Scientist: The target is a YigZ family protein from Eubacteriales.

Target sequence: MQDFRAYTTIKEPCEVLQVIKKSKFYGRLFPVQTPEEAQTIVDDCKKKYWDASHNCSAYVIGKMGELSRCSDDGEPQGTAGVPMLEALKKSGLVNVLAVVTRYFGGTLLGAGGLVRAYTSSVSEAVKAAHKIAYQPVEVYQIVLPFRLWGKAEAQLLGNGYRICEVAYTDMVSVQLQIPPKAGPRLEKLLAEISAGSVRPEFLQQEYAILDI

Starting minibinder sequence: MEEIAIEEMIKIRKKIIEDKENLEELIKELRELAEKNGLGFGENLKKYLTKEEAKEFWKAVRELERRIIEENQ

Predicted structure:
């Protein structure tokens, strides 16, 4: 059985620019599904921005963030990749690659300054990102007489259930998304509305996608 | 005037590639020239340096930055 753990990611790539002590830091986020995809994007960034002093990276992949990696790309050890990875982990996002491209501006930042610059480059990109949440839901089918539909619809919506599809034949056929493990509550509600004549049928578990 | 500053910056960048003895002074000179003229430290690097020259230039800059941070730890 598939693990339907809730998780949050980004919908599309984004980029922010910061200038810190004359250095330009282009903080970029990319949605990624695998480490191989992330590495391809890192390699592409290095080819595209070959004139930059550094192209540092970090990623968190998997619903629990179980696959992570970072790279300093020639910054002093521990001053770029680790701060970037920590910023990603603090964001709560998964399936995200961060690439920070730095054009050195001629002024040294020191180790502490580098840590702060790479941290803020990722956190500002996270703030700018279009975030989406994958929430597990259960899909149910119900079939009921037309006489009951108005009341049923009002009460289903009043409980925060999402009505996905409605078909009108000799009966009203409705597909619903409800929170996980809410089936018994739905069954009780329908029994009350219909004097026990309407029972929901579990169809499947899936993700509902929510902009946040 | 901007064209003249860029030509001088290119000369300093090439010195940084070729002459490792005075890296800190050369990098300071490049920074000051760029700043004086409202230009970026790496202004038009893609236009005036080959990929290989740019690689060597940044290698030298990275080495100096690493050295300074290590000395100050």
């Amino acid at each position: 059985m598939q693990d339907f753990r809730a998780y949050t990611t980004i919908k599309e790539p984004c980029e922010v620019l910061q200038v810190i002590k004359k250095s330009k830091f282009y903080g970029r986020l990319f949605p990624v599904q695998t480490p191989e995809e992330a590495q391809t994007i890192v390699d592409d960034c290095k080819k595209k921005y070959w004139d930059a002093s550094h192209n540092c990276s970090a990623y968190v992949i998997g619903k629990m963030g179980e696959l992570s990696r970072c790279s300093d790309d020639g910054e002093p050890q521990g001053t770029a990749g680790v701060p970037m990875l920590e910023a990603l982990k603090k964001s709560g996002l998964v399936n995200v690659l961060a690439v920070v491209t730095r054009y050195f501006g001629g002024t040294l930042l020191g180790a502490g300054g580098l840590v702060r610059a790479y941290t803020s480059s990722v956190s500002e990109a996270v703030k700018a990102a279009h975030k989406i949440a994958y929430q597990p839901v259960e899909v149910y089918q119900i079939v009921l007489p037309f006489r009951l539909w108005g009341k049923a619809e009002a009460q289903l919506l009043g409980n925060g259930y999402r009505i996905c599809e409605v078909a009108y034949t000799d009966m009203v056929s409705v597909q619903l998304q409800i929170p996980p493990k809410a089936g018994p509550r739905l069954e009780k509600l329908l029994a009350e509305i219909s004097a026990g004549s309407v029972r929901p049928e579990f169809l499947q578990q899936e993700y509902a996608i929510l902009d946040i | 005037m901007e064209e003249i500053a860029i030509e001088e910056m290119i000369k300093i960048r090439k010195k940084i590639i070729e002459d490792k003895e005075n890296l800190e002074e050369l990098i300071k000179e490049l920074r000051e020239l760029a700043e004086k003229n409202g230009l970026g430290f790496g202004e038009n690097l893609k236009k005036y340096l080959t990929k290989e020259e740019a690689k060597e230039f940044w290698k030298a800059v990275r080495e100096l930055e690493r050295r300074i941070i290590e000395e100050n730890q």

Colleague: All the structures and binding effects here are computed predictions, not measurements.

Scientist: The first step is E65K, in the binder's third helix. What happens?

Colleague: Predicted affinity falls, so the starting design stays. E65 forms a salt bridge with the target's R102 and rests against L108, though it also lies near the negative E75. With lysine, the model cannot place the binder with confidence. Losing the attraction to R102 may cost more than relieving the repulsion from E75 gains.

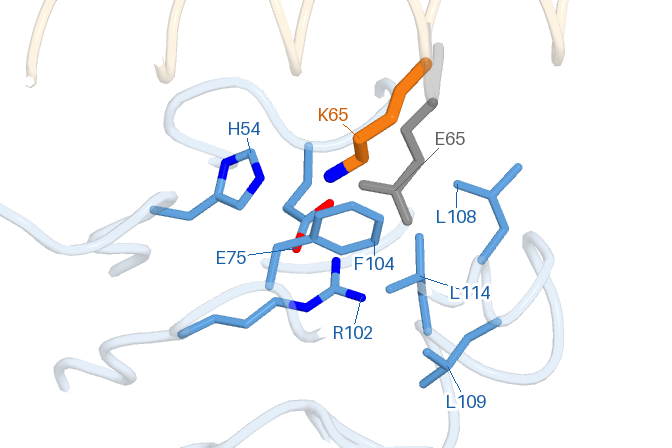
E65K near target residues E75, R102 and L108, with the old side chain gray, the new one orange and the target's residues blue. Each close-up shows one of several predicted models, with close polar atoms joined by dashes; the text counts only contacts that most of the models share.

Scientist: What about F41W with K46W, both in the loop before that helix?

Colleague: The pair gives a far poorer predicted binder and is dropped. F41 lies against the target's F104, G105 and G106. K46 contacts the target's W50, hydrogen-bonds to the backbone of K48 and pairs its charge with D51. The tryptophans may be too bulky, but there is no reliable complex to inspect, and neither replacement can be blamed alone.

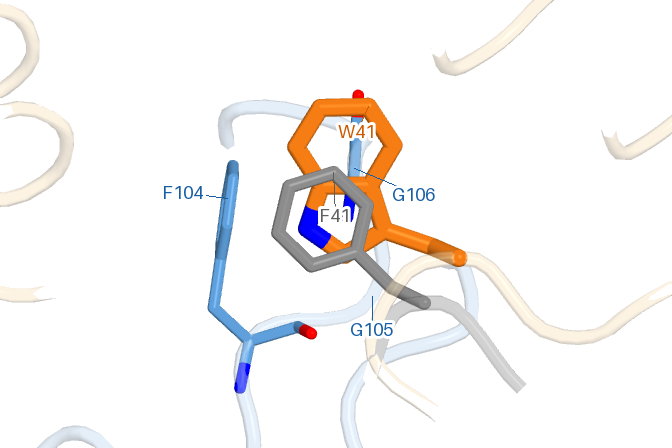
F41W beside target residues F104, G105 and G106.

Scientist: And L45N, in the same loop?

Colleague: That design is less likely to bind, by the model, so leucine stays. L45 sits against the target's D51, whereas the asparagine version has no dependable placement. Perhaps a polar amide supports this part of the loop less well than a hydrophobic side chain.

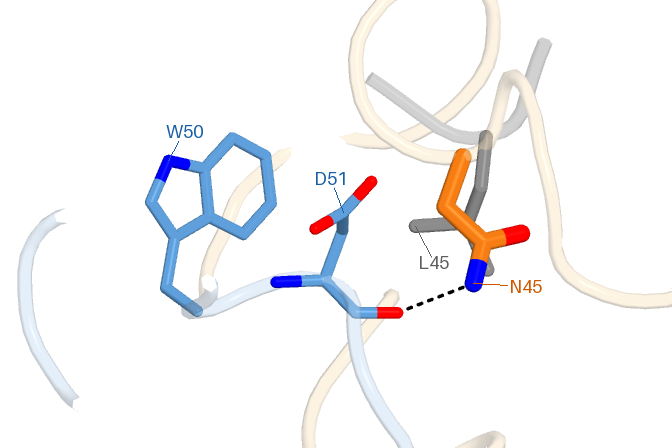
L45N with target residues W50 and D51.

Scientist: How does V61I fare, in the third helix?

Colleague: Predicted affinity rises, making this the best design so far. Both valine and isoleucine touch the target's F104, and the binder's I27 now meets that residue too. The extra carbon plausibly fills out the hydrophobic surface around the aromatic ring.

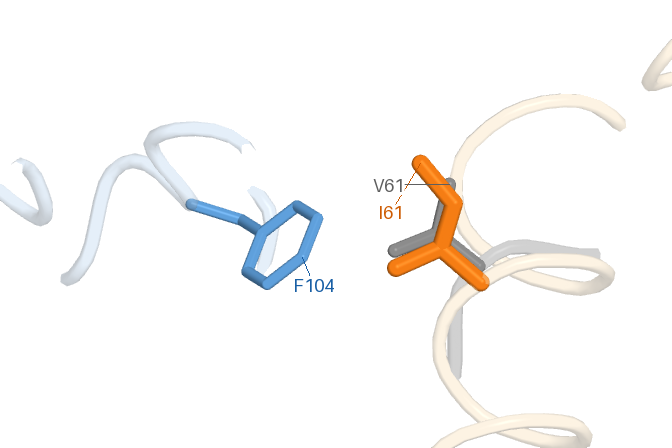
V61I next to the target's F104.

Scientist: With I61 carried forward, what do R62H and I69L do in that helix?

Colleague: Together they make a poorer predicted binder, and neither is kept. R62 hydrogen-bonds to the backbone of the target's S53 and lies along H54 and G74, while histidine only grazes the latter two. At binder position 69, leucine retains isoleucine's contacts with the target's P76, G110 and A111. The visible loss is at 62, but this step does not separate the replacements.

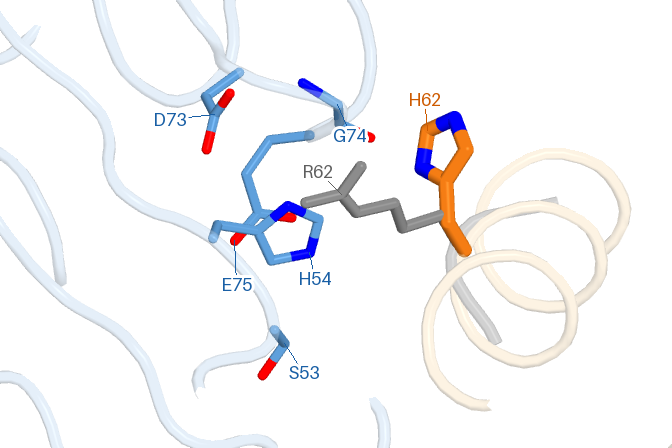
R62H among target residues S53, H54, D73 and G74.

Scientist: What comes of W58Q, also in the third helix?

Colleague: Predicted affinity is about the same, so W58 stays. Glutamine keeps the hydrogen bond to the backbone of the target's D51 and the contacts with A52 and S53. It gives up packing against D51 and F104 but adds a hydrogen bond to S53. Elsewhere, binder E43 gains a salt bridge with target K24, and binder R62 leaves target G74. The polar gains may offset the lost packing.

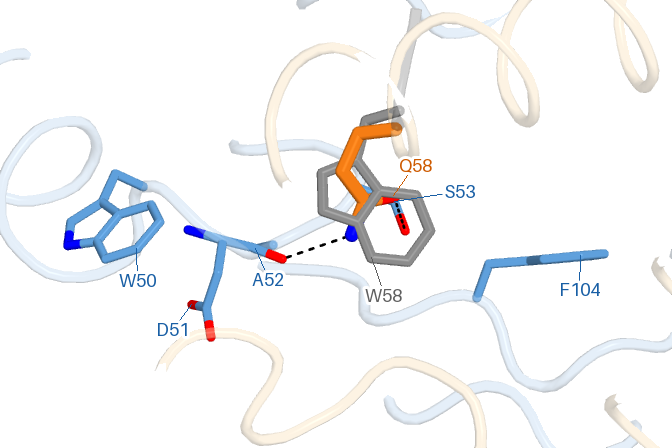
W58Q with target residues D51, A52, S53 and F104.

Scientist: Suppose K46Q in the loop comes with E65F in the third helix?

Colleague: By the model, binding becomes far less likely, and both are discarded. Glutamine cannot reproduce lysine's salt bridge with the target's D51, nor phenylalanine glutamate's with R102. Either loss could matter, but the new complex is too uncertain to show what takes their place.

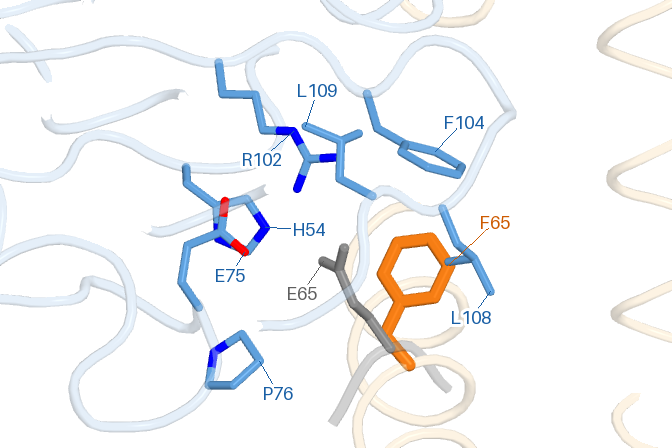
E65F near target residues E75, R102 and L108.

Scientist: How about A54V, early in the third helix?

Colleague: It is a better predicted binder and becomes the best design so far. Alanine touches only the target's W50, while valine reaches D51 as well. The added packing seems to outweigh losses in the binder's loop, where L45 loses contact with target D51 and K46 loses its hydrogen bond to the backbone of target K48.

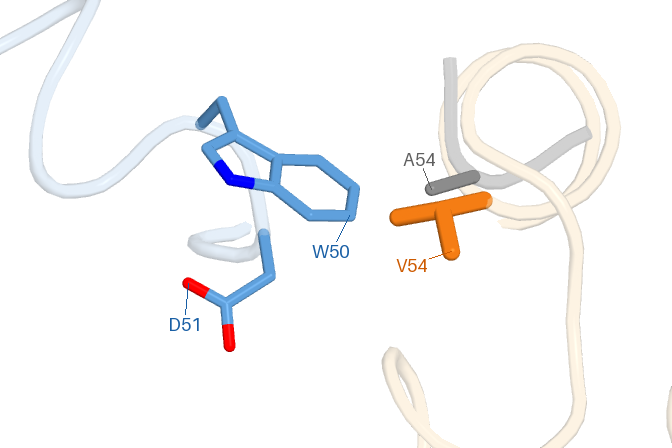
A54V beside target residues W50 and D51.

Scientist: On top of V54 and I61, what follows from L23V and L30G in the second helix?

Colleague: Predicted affinity rises, and both join the best design so far. Neither position has a lasting contact with the target, before or after. The gains appear in the binder's loop: G42 makes a backbone-to-backbone hydrogen bond with target F104, and E43 lies against target K24 and forms a salt bridge with it. Smaller side chains might let the loop settle differently, but the contacts do not reveal how, or which replacement matters.

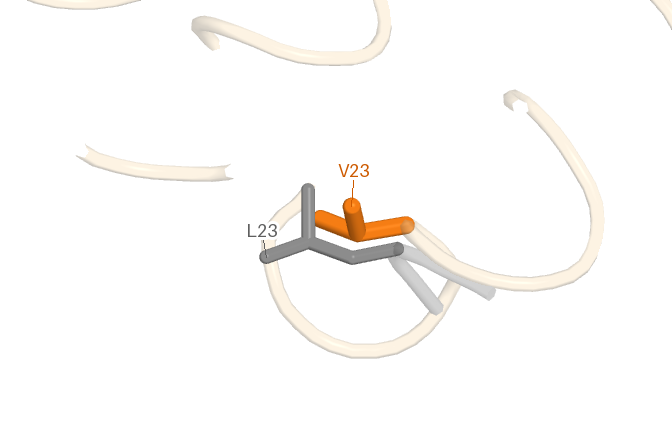
L23V, with no target residue near enough to be drawn.

Scientist: From that design, what is the effect of F41L with L45Y in the loop?

Colleague: Predicted affinity falls steeply, so the pair is dropped. Leucine at 41 only brushes the target's F104 to G106 stretch, where phenylalanine fits closely. Tyrosine at 45 loses the packing and backbone hydrogen bond that L45 now makes with target D51. Binder K46 trades its hydrogen bonds to target K48 and D51 for a salt bridge with D51. New contacts from binder W58 and I68, to target D51 and L108 respectively, apparently cannot compensate. Each replacement's share is unknown.

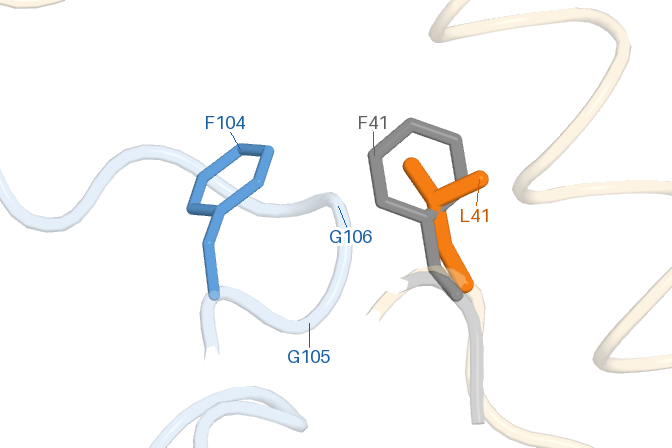
F41L alongside target residues F104, G105 and G106.

Scientist: What does the loop replacement K46I do alone?

Colleague: It yields a much poorer predicted binder, and lysine is retained. Isoleucine still touches the target's W50 and D51, but the hydrogen bonds to K48 and D51 disappear. Binder L45 also lets go of D51, and binder W58 loses its bond to the backbone of target A52 while gaining contact with D51. Hydrophobic contact at 46 seems insufficient to hold this region in place.

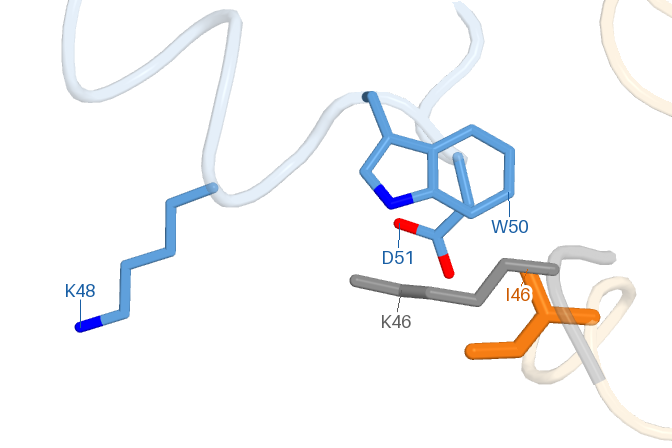
K46I with target residues K48, W50 and D51.

Scientist: And L45G, next door?

Colleague: The model makes that design far less likely to bind, so it is set aside. Leucine rests against the target's D51 and hydrogen-bonds to it through the backbone; with glycine, no trustworthy arrangement emerges. Glycine could make the same backbone bond, so the likelier problem is the missing side chain or a more flexible loop.

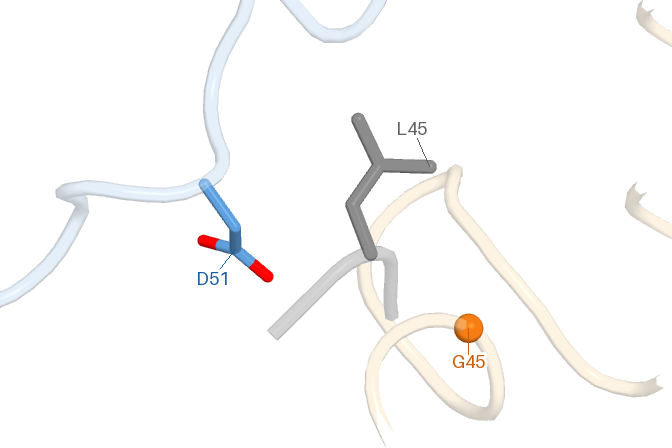
L45G near the target's D51.

Scientist: Still in the loop, how does E43A turn out?

Colleague: Predicted affinity falls, and E43 stays. Glutamate lies against the target's K24 and Y103 and forms a salt bridge with K24, whereas alanine makes no persistent contact. Binder G42 also loses its bond to target F104, and binder L45 its hold on target D51. That suggests the charge pair helps position the whole loop.

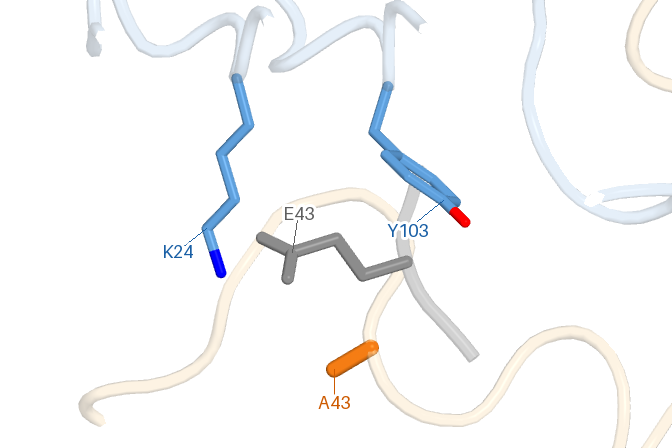
E43A beside target residues K24 and Y103.

Scientist: What about N44Q in the loop together with E65R in the third helix?

Colleague: That is a far poorer predicted binder, so neither is carried forward. N44 only skims the target's D51, while E65 contacts P76 and L108 and pairs with R102. The variant's placement is uncertain. Arginine would bring a positive charge near R102, which fits the E65K result, but a contribution from N44Q cannot be excluded.

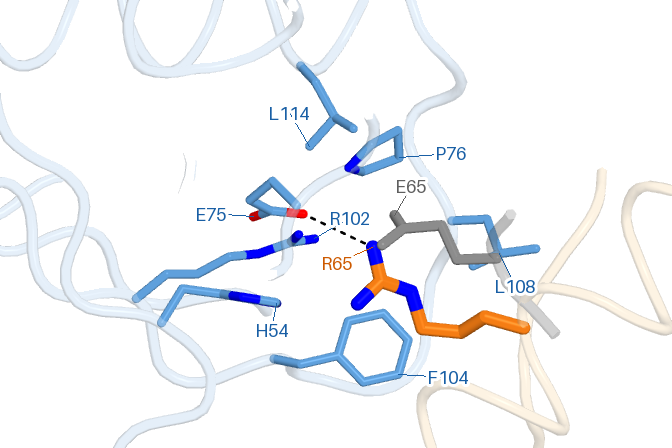
E65R among target residues E75, P76, R102 and L108.

Scientist: R62D reverses a charge in the third helix. What is the result?

Colleague: Predicted affinity hardly changes, and R62 remains. Arginine bonds to the backbone of the target's S53 and leans on H54; aspartate instead hydrogen-bonds to H54. One polar contact appears to substitute for another, so a positive charge does not look essential here.

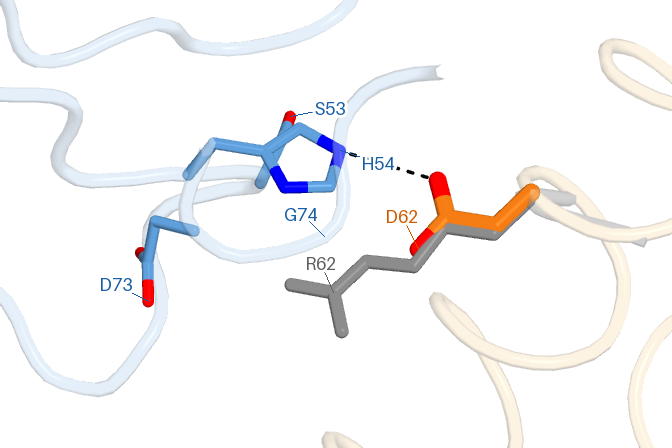
R62D with target residues S53, H54, D73 and G74.

Scientist: And I69L by itself, near the end of that helix?

Colleague: It is about as likely to bind, by the model, so I69 stays. Both isomers cover the target's P76, G110 and A111. This points toward histidine as the cause of the earlier decline with R62H and I69L, although the surrounding design has changed since that step.

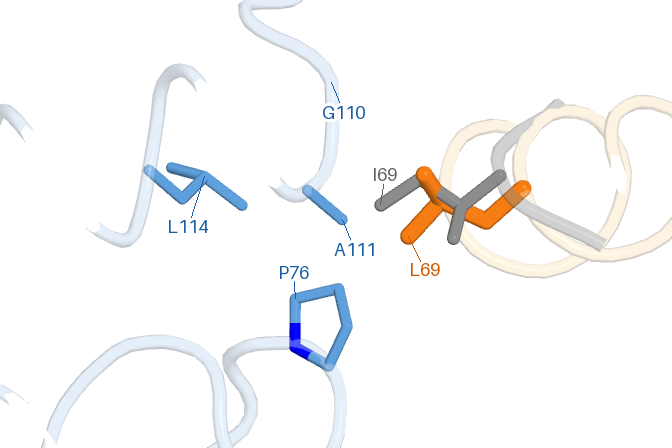
I69L next to target residues P76, G110 and A111.

Scientist: Back in the loop, what happens with K46N?

Colleague: Predicted affinity falls sharply, and the replacement is not kept. Asparagine touches the target's D51 and bonds to its backbone, but lacks lysine's contacts with K48 and W50. Binder G42 loses its bond to target F104, and binder L45 separates from target D51. Taken with K46I, this suggests the position needs both lysine's long carbon chain and its polar tip.

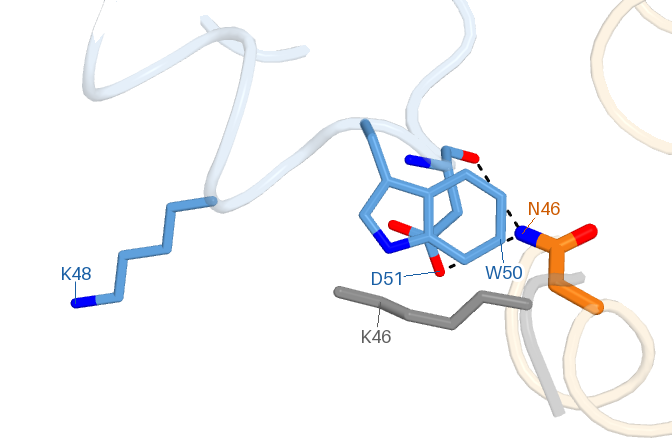
K46N near target residues K48, W50 and D51.

Scientist: Which design is best overall?

Colleague: The one carrying L23V, L30G, A54V and V61I. It is a far better predicted binder than the start, with a confidently modelled interface.

Final sequence: MEEIAIEEMIKIRKKIIEDKENVEELIKEGRELAEKNGLGFGENLKKYLTKEEVKEFWKAIRELERRIIEENQ

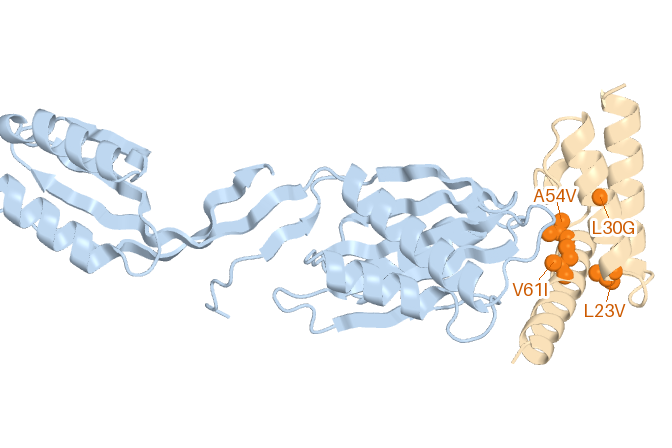
The whole final complex, with the target pale blue, the binder pale orange and the side chains that differ from the start as orange spheres.

Scientist: So what does this target want from a binder?

Colleague: The predictions favor hydrophobic cover for two patches. Around the target's F104, that comes from binder I27, F41, W58 and I61, with isoleucine preferred to valine at 61. At the target's W50 and D51, they favor valine over alanine at binder position 54, alongside leucine at 45 and lysine at 46. They also favor glutamates at binder positions 43 and 65, facing target K24 and R102. The smaller V23 and G30 are favored as a pair, apparently indirectly.

There is latitude in the binder's third helix, where Q58, D62 or L69 each leaves predicted affinity about level. Binder R31, E35 and K51 meet target G106, K22 and W50 respectively, but no step tests them. The changes to avoid, by the model, are a positive charge at binder position 65, alanine at 43, glycine or asparagine at 45, and isoleucine or asparagine at 46. Keeping phenylalanine at 41 also looks prudent, though its replacements appear only in pairs.